# Side-chain swaps in a nanobody designed against a thioredoxin-like protein

The target is a thioredoxin-like protein from Agaricomycetes.

Target sequence: MFSAFNRTIPQLSIFHNTQSSSSKEALRLLQNALTVAQQNKAPLKFNLEVINDQPPTSDQLRTIQSYIKPSSPASPSPSIFISSHPTSDVQPNTIDDVVKLAKSNPNALKWPIVVDWDAGKAVVGNLQGVKSMLEEMRKEQTE

Starting nanobody, numbered sequentially along the chain: EVQLVESGGGVVQPGGSLRLSCVASRITSSGNTMAWYRQTPGNQRDWLATILPFGLTRYADSVKGRFTVSRDNAKNTVYLQMNSLRPEDTALYYCRDQPHGYWGQGTLVTVSS

A model of the two together, with the target as the first chain:
Amino acid sequence: MFSAFNRTIPQLSIFHNTQSSSSKEALRLLQNALTVAQQNKAPLKFNLEVINDQPPTSDQLRTIQSYIKPSSPASPSPSIFISSHPTSDVQPNTIDDVVKLAKSNPNALKWPIVVDWDAGKAVVGNLQGVKSMLEEMRKEQTE
Amino acid sequence: EVQLVESGGGVVQPGGSLRLSCVASRITSSGNTMAWYRQTPGNQRDWLATILPFGLTRYADSVKGRFTVSRDNAKNTVYLQMNSLRPEDTALYYCRDQPHGYWGQGTLVTVSS
Repeated sequence: MFSAFNRTIPQLSIFHNTQSSSSKEALRLLQNALTVAQQNKAPLKFNLEVINDQPPTSDQLRTIQSYIKPSSPASPSPSIFISSHPTSDVQPNTIDDVVKLAKSNPNALKWPIVVDWDAGKAVVGNLQGVKSMLEEMRKEQTE
Repeated sequence: EVQLVESGGGVVQPGGSLRLSCVASRITSSGNTMAWYRQTPGNQRDWLATILPFGLTRYADSVKGRFTVSRDNAKNTVYLQMNSLRPEDTALYYCRDQPHGYWGQGTLVTVSS
């Protein structure tokens, strides 16, 4: 039992690729979730920062990596950010390698990257994951 | 593993000010959301303030206008400036690595006449 429990308003970021259809759809889903429906829908409460065509920094990627549930098997940790189908010789060994690759070839990253900085949750190149994140947030905010 | 160490607590008269520090031992401090909480005996920890990695801050209504959170990422340190302190601010103050759930050991603040 507790006397004061303040809900925080989550701060979300989307690292958005303006040329990616899945990134555009993710952004639309996030923006629609904030829309005030005066009739019977409660909009979600969160702050959204939209970062256009800029990959996350090394520090941001390390933080995002820490939010993604690392499996105990061989950690493909930096490769979680790399889009499908480079050869094995383009597998990054470090987060700094991911940043270098993204600077030379932005399409090498999985887009979009959506992060809830308060809950420590991130979704990398996974539109269904964005939908699930919003659904989880809706459950928490309607309790 | 991240260790969080709070400091700056002490005894102060009502109306006084204190500045708390929270030093993180490892690399995650610059990229993590950090928060301050306080706890009185027998109660749950109450959220006070949050600072996001990009410097955006949020406050509980009970401390808004009196407390200010800030950070110095080069020093892996988060601060809580507490002004206009009241006896009901007496508590053990904790910083927290919010997404990962790591807590510091706490620093005691006593506001008494």

All structures and binding effects described here are inferred by computation, not observed in experiments.

## 1. T50Y, P53F and P99F

The mutant combining T50Y and P53F in CDR2 with P99F in CDR3 is predicted to bind worse than the starting nanobody. Originally, binder Thr50 grazes target Thr8, Pro53 rests on target Trp117, and Pro99 lies against target Tyr67 and Gly120. The mutant has no reliable docked position, perhaps because the aromatic rings crowd the interface or losing the prolines alters the loops. The start remains the parent sequence, the best design so far.

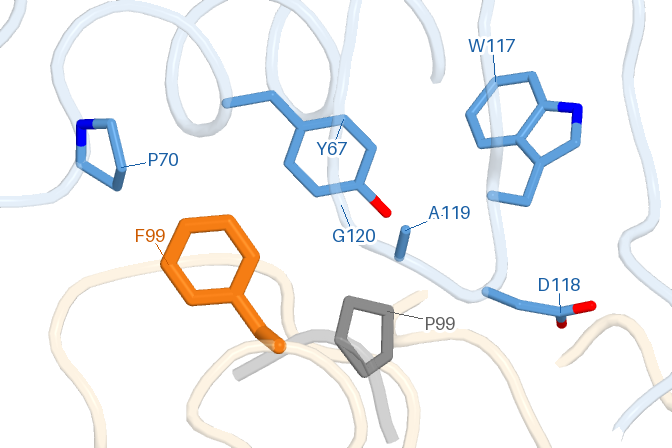
P99F is shown near target Tyr67, Asp118 and Gly120, with the old side chain gray, the new one orange and target residues blue. In every panel, a dashed line is a polar contact in that particular model; some don't hold up in repeat predictions, and the text doesn't count them.

## 2. G31I

With G31I in CDR1, computed binding goes up sharply. Binder Gly31 only brushes target Thr63 and Tyr67, whereas Ile31 hydrogen-bonds to Thr63 through its backbone. Elsewhere, binder Arg45 gains a backbone-to-backbone hydrogen bond with target Ala4, and binder Gln98 bonds to target Asp118. Replacing flexible glycine with a branched residue may steady the loop in a useful shape. This mutant becomes the parent sequence.

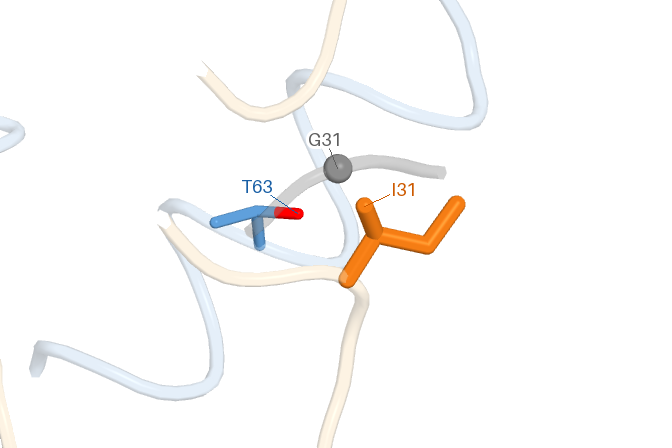
G31I is shown beside target Thr63.

## 3. L56R, Q98L and P99R

Together, L56R in CDR2 and Q98L and P99R in CDR3 are expected to hurt considerably. In the parent sequence, Leu56 skims target Glu49, Gln98 hydrogen-bonds to target Thr8 and Asp118, and Pro99 sits against target Gly120. No dependable complex emerges for the mutant, so the loss cannot be traced to one swap, and the parent sequence stands.

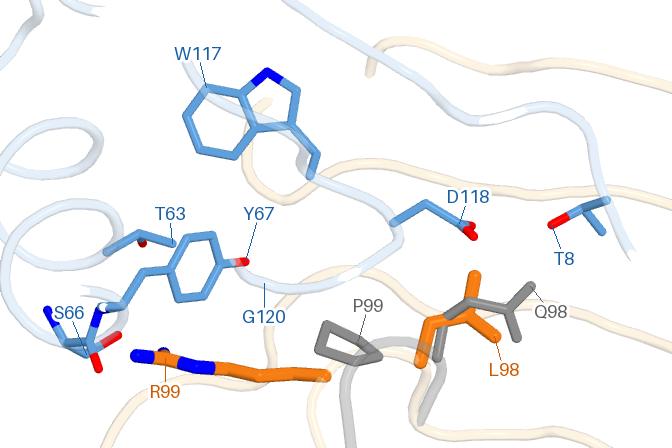
P99R and Q98L are placed on the parent's pose near target Thr8, Tyr67 and Asp118.

## 4. Q98L, P99R and G101K

A mutant carrying Q98L, P99R and G101K, all in CDR3, is predicted to bind better. Binder Leu98 gives up the glutamine's hydrogen bonds but stays against target Asp118. Where Pro99 met only target Gly120, Arg99 also lies along Tyr67 and Ala119, hydrogen-bonds to the Ser66 backbone and pairs backbone to backbone with Asp118. Binder Lys101 just reaches target Glu140, while Gly101 had no stable partner.

Binder Thr33 and Phe54 gain contact with target Asp118 and Thr63, respectively, and binder Arg58 bonds to the target's Ile9 backbone. These gains apparently outweigh lost hydrogen bonds from binder Ile31, Asn32 and Gln44, as well as Arg99's proximity to the like-charged target Lys69. The swaps are carried forward as a set.

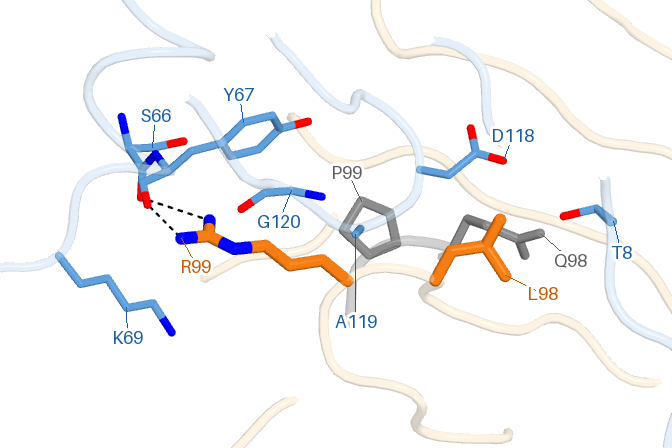
P99R and Q98L are shown with target Ser66, Tyr67, Lys69 and Asp118.

## 5. F54W and R99K

Computed binding goes down when F54W in CDR2 is paired with R99K. Binder Phe54 spans target Asp59, Gln60, Thr63 and Trp117, but the larger Trp54 keeps only Gln60. Binder Lys99 retains target Ala119 and Gly120 while losing Tyr67 and the hydrogen bonds to Ser66 and Asp118, and binder Leu52 leaves target Gln11. Both replacements appear to fit less well despite their similar chemistry, and neither is kept.

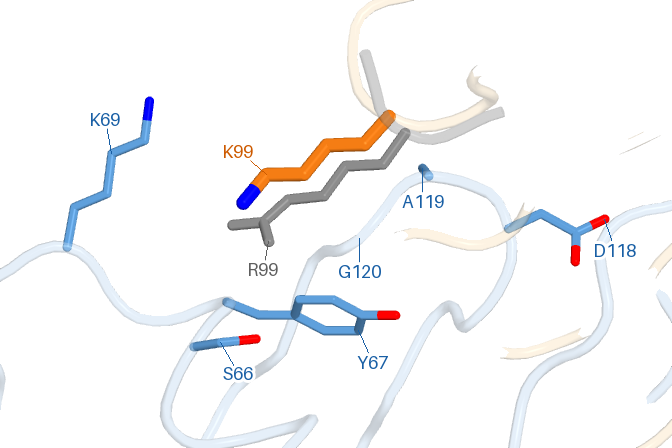
R99K is shown near target Ser66, Tyr67, Ala119 and Gly120.

## 6. L56R

On its own, L56R is expected to hurt badly. Binder Leu56 makes only glancing contact with target Gln11, yet the arginine mutant cannot be docked with confidence. So light a contact does not explain so large an effect. The parent sequence is unchanged.

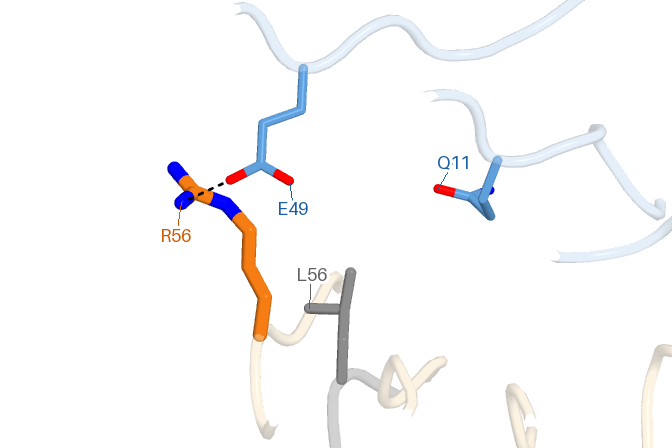
L56R is shown near target Gln11 and Glu49.

## 7. R99F

The single swap R99F is predicted to make binding far worse. It removes the binder arginine that runs along target Tyr67, Ala119 and Gly120 and bonds to the Ser66 backbone, leaving no credible binding arrangement. A rigid phenyl ring cannot donate that hydrogen bond and may be the wrong shape for the site, consistent with mutant 1, which also carries Phe99. Arg99 stays.

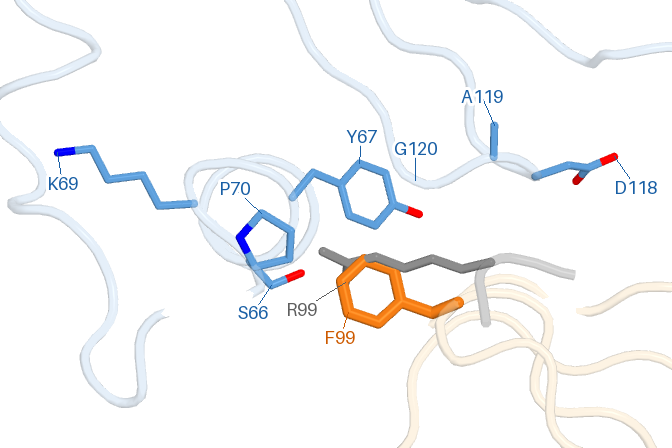
R99F is shown near target Ser66, Tyr67 and Gly120.

## 8. F54T

Under F54T, computed binding goes down steeply. The binder's Phe54 ring bridges target Trp117 and the helix bearing Asp59, Gln60 and Thr63. Small, polar threonine probably cannot cover that surface, and the mutant's placement becomes uncertain. The parent sequence keeps Phe54.

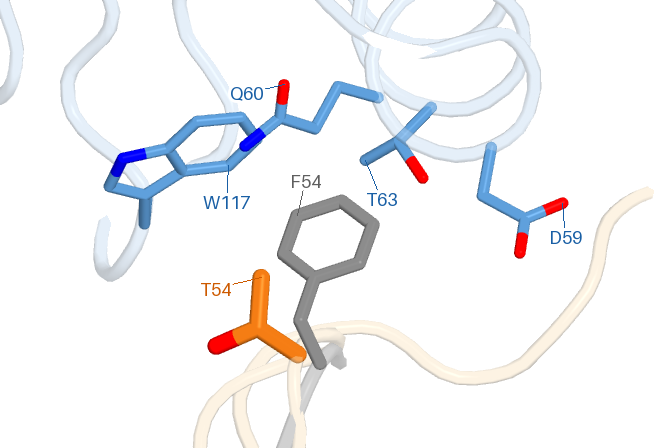
F54T is placed on the parent's pose near target Asp59, Gln60, Thr63 and Trp117.

## 9. L56R, R58K and H100Y

The combination of L56R and R58K in CDR2 with H100Y in CDR3 is predicted to bind much worse. In the parent sequence, Arg58 hydrogen-bonds to the target's Ile9 backbone and forms a salt bridge with Asp118, while Leu56 grazes target Gln11 and His100 has no lasting contact. The mutant finds no convincing position and is dropped. L56R alone does comparable harm in this background, so the result says little about the other swaps.

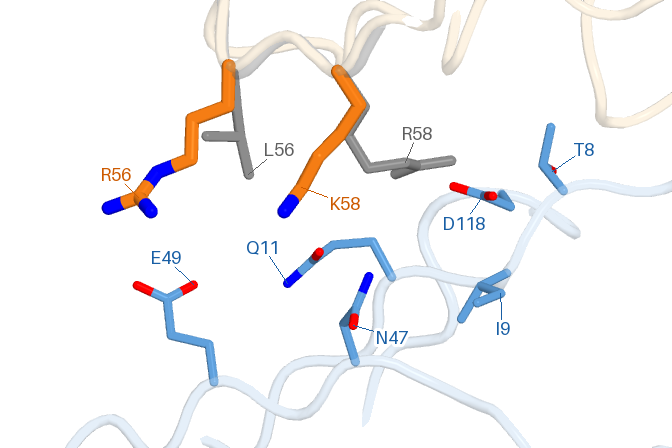
R58K and L56R are placed on the parent's pose near target Ile9, Gln11 and Asp118.

## 10. T33A, R58K and H100Y

Combining T33A in CDR1 with R58K and H100Y is expected to help. Binder Lys58 preserves the arginine's bond to the target's Ile9 backbone and its salt bridge with Asp118. Binder Ala33 loses the threonine's hydrogen bond to the target's Trp117 backbone but remains against Asp118, and binder Tyr100, like the histidine, has no steady partner.

Binder Leu52 now reaches target Asp118 and binder Pro53 meets Trp117, although binder Arg99 loses its backbone bond with Asp118. The smaller alanine may let CDR2 settle closer, but no swap is isolated here. All three enter the parent sequence.

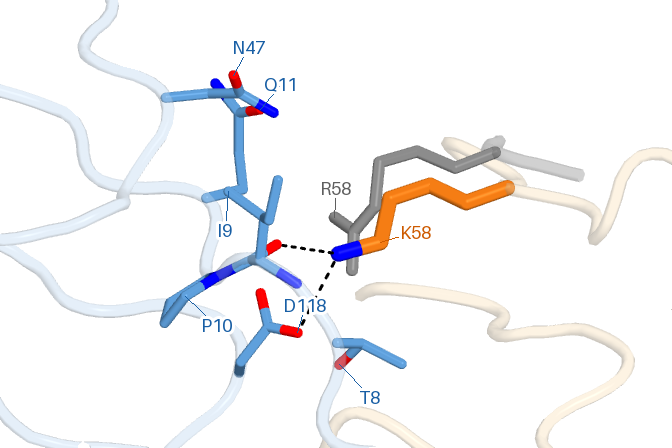
R58K is shown with target Ile9 and Asp118.

## 11. S29V and L56R

With S29V in CDR1 and L56R, computed binding goes up. Neither serine nor valine at binder position 29 holds a contact with the target. Binder Leu56 by now rests against target Gln11, and Arg56 keeps that contact while adding a hydrogen bond to it.

Every earlier mutant containing L56R is predicted to bind far worse, so its effect seems to depend on the surrounding sequence. The swaps from mutant 10 may position it more favorably, or Val29 may contribute indirectly. This mutant is the new parent sequence.

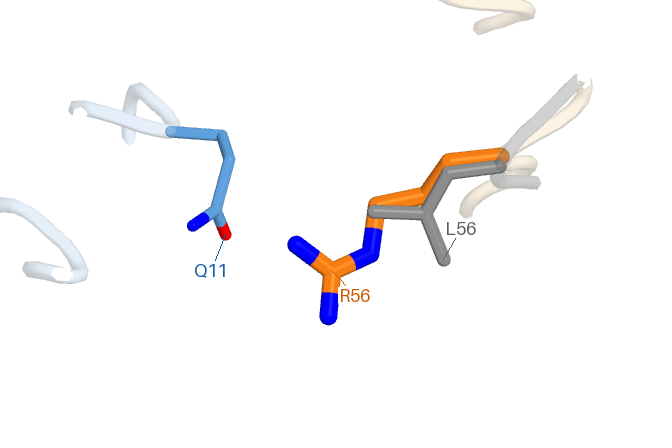
L56R is shown beside target Gln11.

## 12. F54Q

F54Q is expected to hurt severely. The mutant has no well-defined complex, whereas binder Phe54 covers target Asp59, Gln60, Thr63 and Trp117. Glutamine is longer than the threonine tested earlier, but it too lacks a flat nonpolar face, which this partly polar patch seems to need. The swap is discarded.

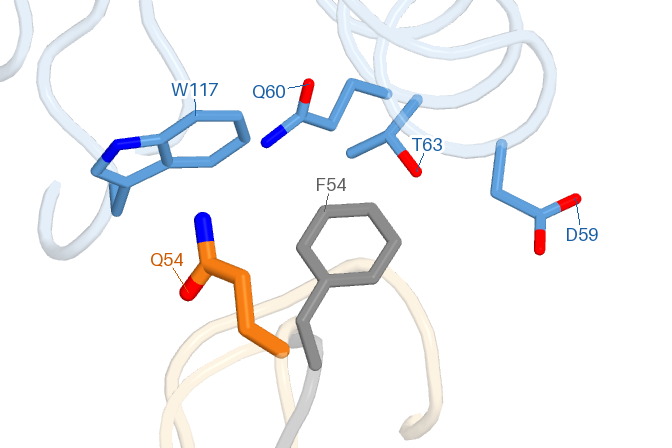
F54Q is placed on the parent's pose near target Gln60, Thr63 and Trp117.

## 13. I31Y, F54V and L98Q

The mutant with I31Y, F54V and L98Q is predicted to bind worse. Binder Tyr31 keeps the isoleucine's contact with target Thr63 and its backbone bond to Tyr67, and adds Ser66; binder Pro53 also gains Thr63. However, binder Val54 retains only Asp59 from the phenylalanine's patch, and binder Gln98 merely brushes target Thr8, Asp118 and Ala119, where Leu98 sat firmly on Asp118. The thinner packing at 54 and 98 is the likely cost, and the parent sequence is retained.

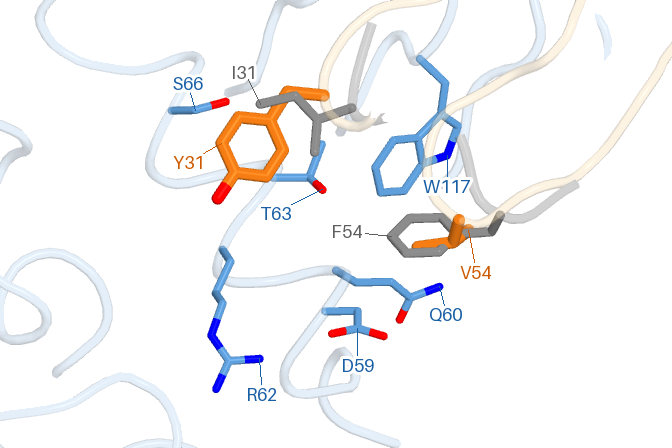
I31Y and F54V are shown with target Asp59, Thr63, Ser66 and Trp117.

## 14. A33K, T50H and K58M

Computed binding goes down markedly for A33K, T50H and K58M together, and no trustworthy docking remains. Methionine cannot reproduce binder Lys58's salt bridge with target Asp118 or its side-chain bond to the Ile9 backbone. Larger residues may also crowd the places where binder Ala33 meets Asp118 and Thr50 skims target Thr8. These effects cannot be separated, and none of the swaps is adopted.

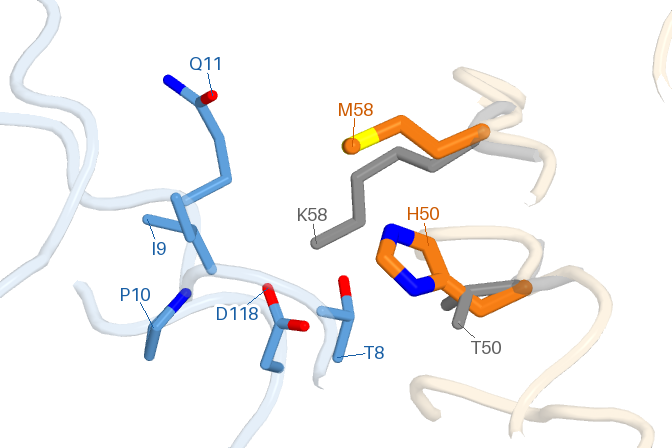
K58M and T50H are placed on the parent's pose near target Thr8, Ile9 and Asp118.

## 15. L52D and R56W

Introducing L52D and R56W into CDR2 is expected to hurt greatly. Binder Leu52 nestles against target Gln11, Trp117 and Asp118, so aspartate would put a negative charge beside an acidic residue. Tryptophan at binder position 56 also replaces the arginine bonded to Gln11. Either could explain why the mutant has no settled position, and the parent sequence holds.

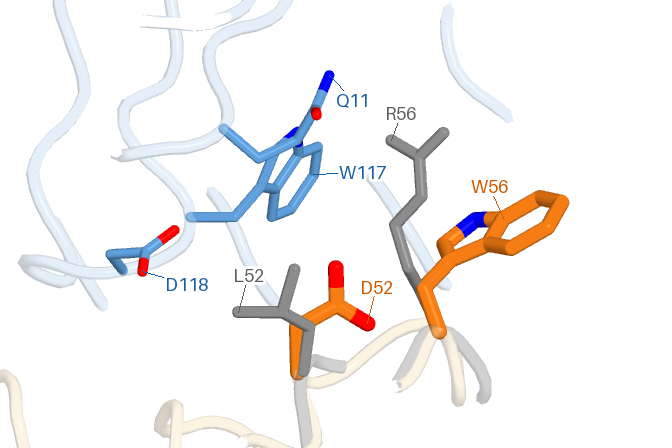
L52D and R56W are placed on the parent's pose near target Gln11, Trp117 and Asp118.

## 16. F54S, L98F and R99K

With F54S, L98F and R99K, the nanobody is predicted to bind far worse. The swaps remove the binder's ring from target Trp117 and the adjacent helix, enlarge the residue against target Asp118, and replace the arginine bonded to the target's Ser66 backbone. The complex cannot be modelled reliably. Earlier single swaps suggest that losing Phe54 could be enough, and the mutant is set aside.

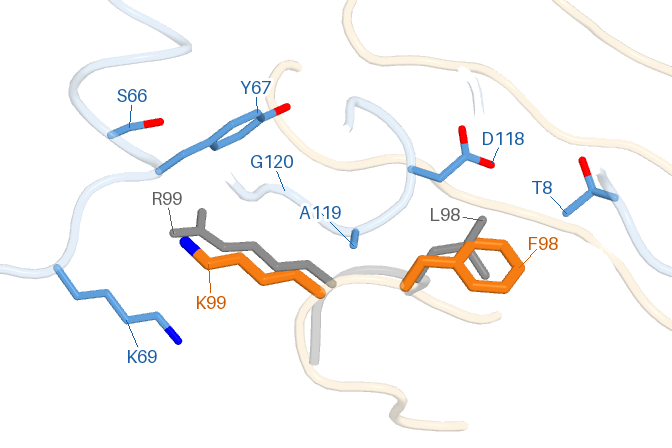
R99K and L98F are placed on the parent's pose near target Ser66, Tyr67 and Asp118.

## 17. I31T, F54L and R56G

For I31T, F54L and R56G, computed binding goes down by a wide margin, with no assured docking. Each swap shrinks a binder side chain at the interface: Ile31 against target Thr63, Phe54 across the helix and Trp117, and Arg56 at target Gln11. The combined loss of surface is a plausible cause, though leucine at 54 is not tested alone. The parent sequence is kept.

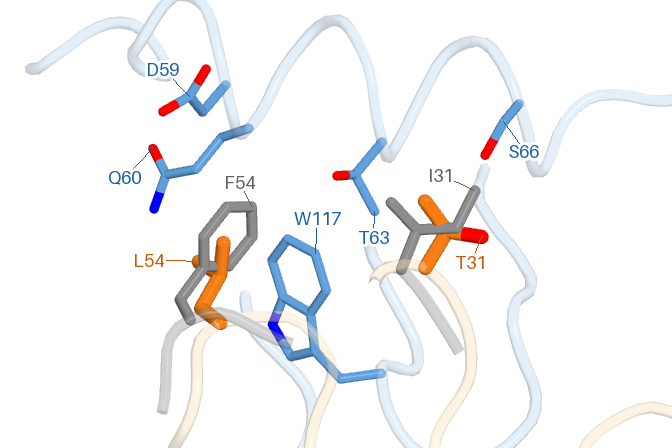
F54L and I31T are placed on the parent's pose near target Gln60, Thr63 and Trp117.

## The final design and what the target favors

The best design is mutant 11, which carries S29V, G31I, T33A, L56R, R58K, Q98L, P99R, H100Y and G101K. It is predicted to bind far better than the start, with a confidently modelled interface.

Final sequence: EVQLVESGGGVVQPGGSLRLSCVASRITVSINAMAWYRQTPGNQRDWLATILPFGRTKYADSVKGRFTVSRDNAKNTVYLQMNSLRPEDTALYYCRDLRYKYWGQGTLVTVSS

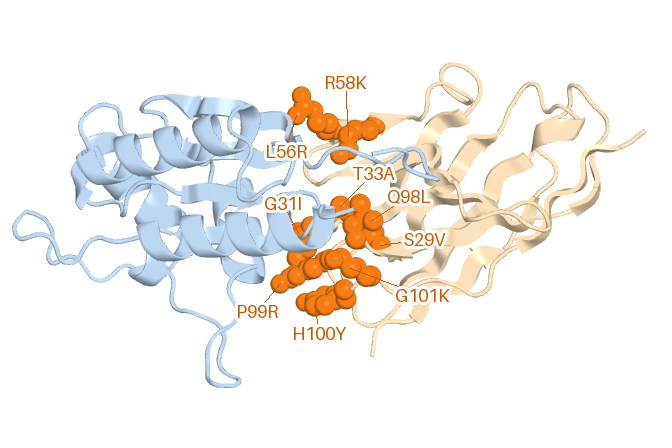
The final complex shows the target in pale blue and the binder in pale orange, with side chains that differ from the start as orange spheres.

The predictions favor a binder that surrounds target Trp117 and Asp118 while gripping the neighboring helix. Phenylalanine at binder position 54 bridges that helix and Trp117, and every mutant replacing it is predicted to bind worse. Isoleucine at 31, against target Thr63, is the only gain shown by a lone swap. Binder Ala33, Leu52 and Leu98 provide nonpolar contact around Asp118, while framework Gln44 and Trp47 rest on target Ala4 and Thr8.

The predictions also favor long, positive side chains with specific partners. Binder Lys58, or arginine there, links target Asp118 and the Ile9 backbone. Binder Arg99 lies along target Tyr67 and bonds to the Ser66 backbone, and binder Lys101 forms a salt bridge with target Glu140 in the final model. Arginine at 56 suits target Gln11, but only in the later sequence background.

The clearest things to avoid are small or polar residues at binder position 54 and phenylalanine at 99. On weaker evidence from combined swaps, the predictions also disfavor an acid at 52, loss of the charge at 58, and bulky residues at 33, 50 and 53.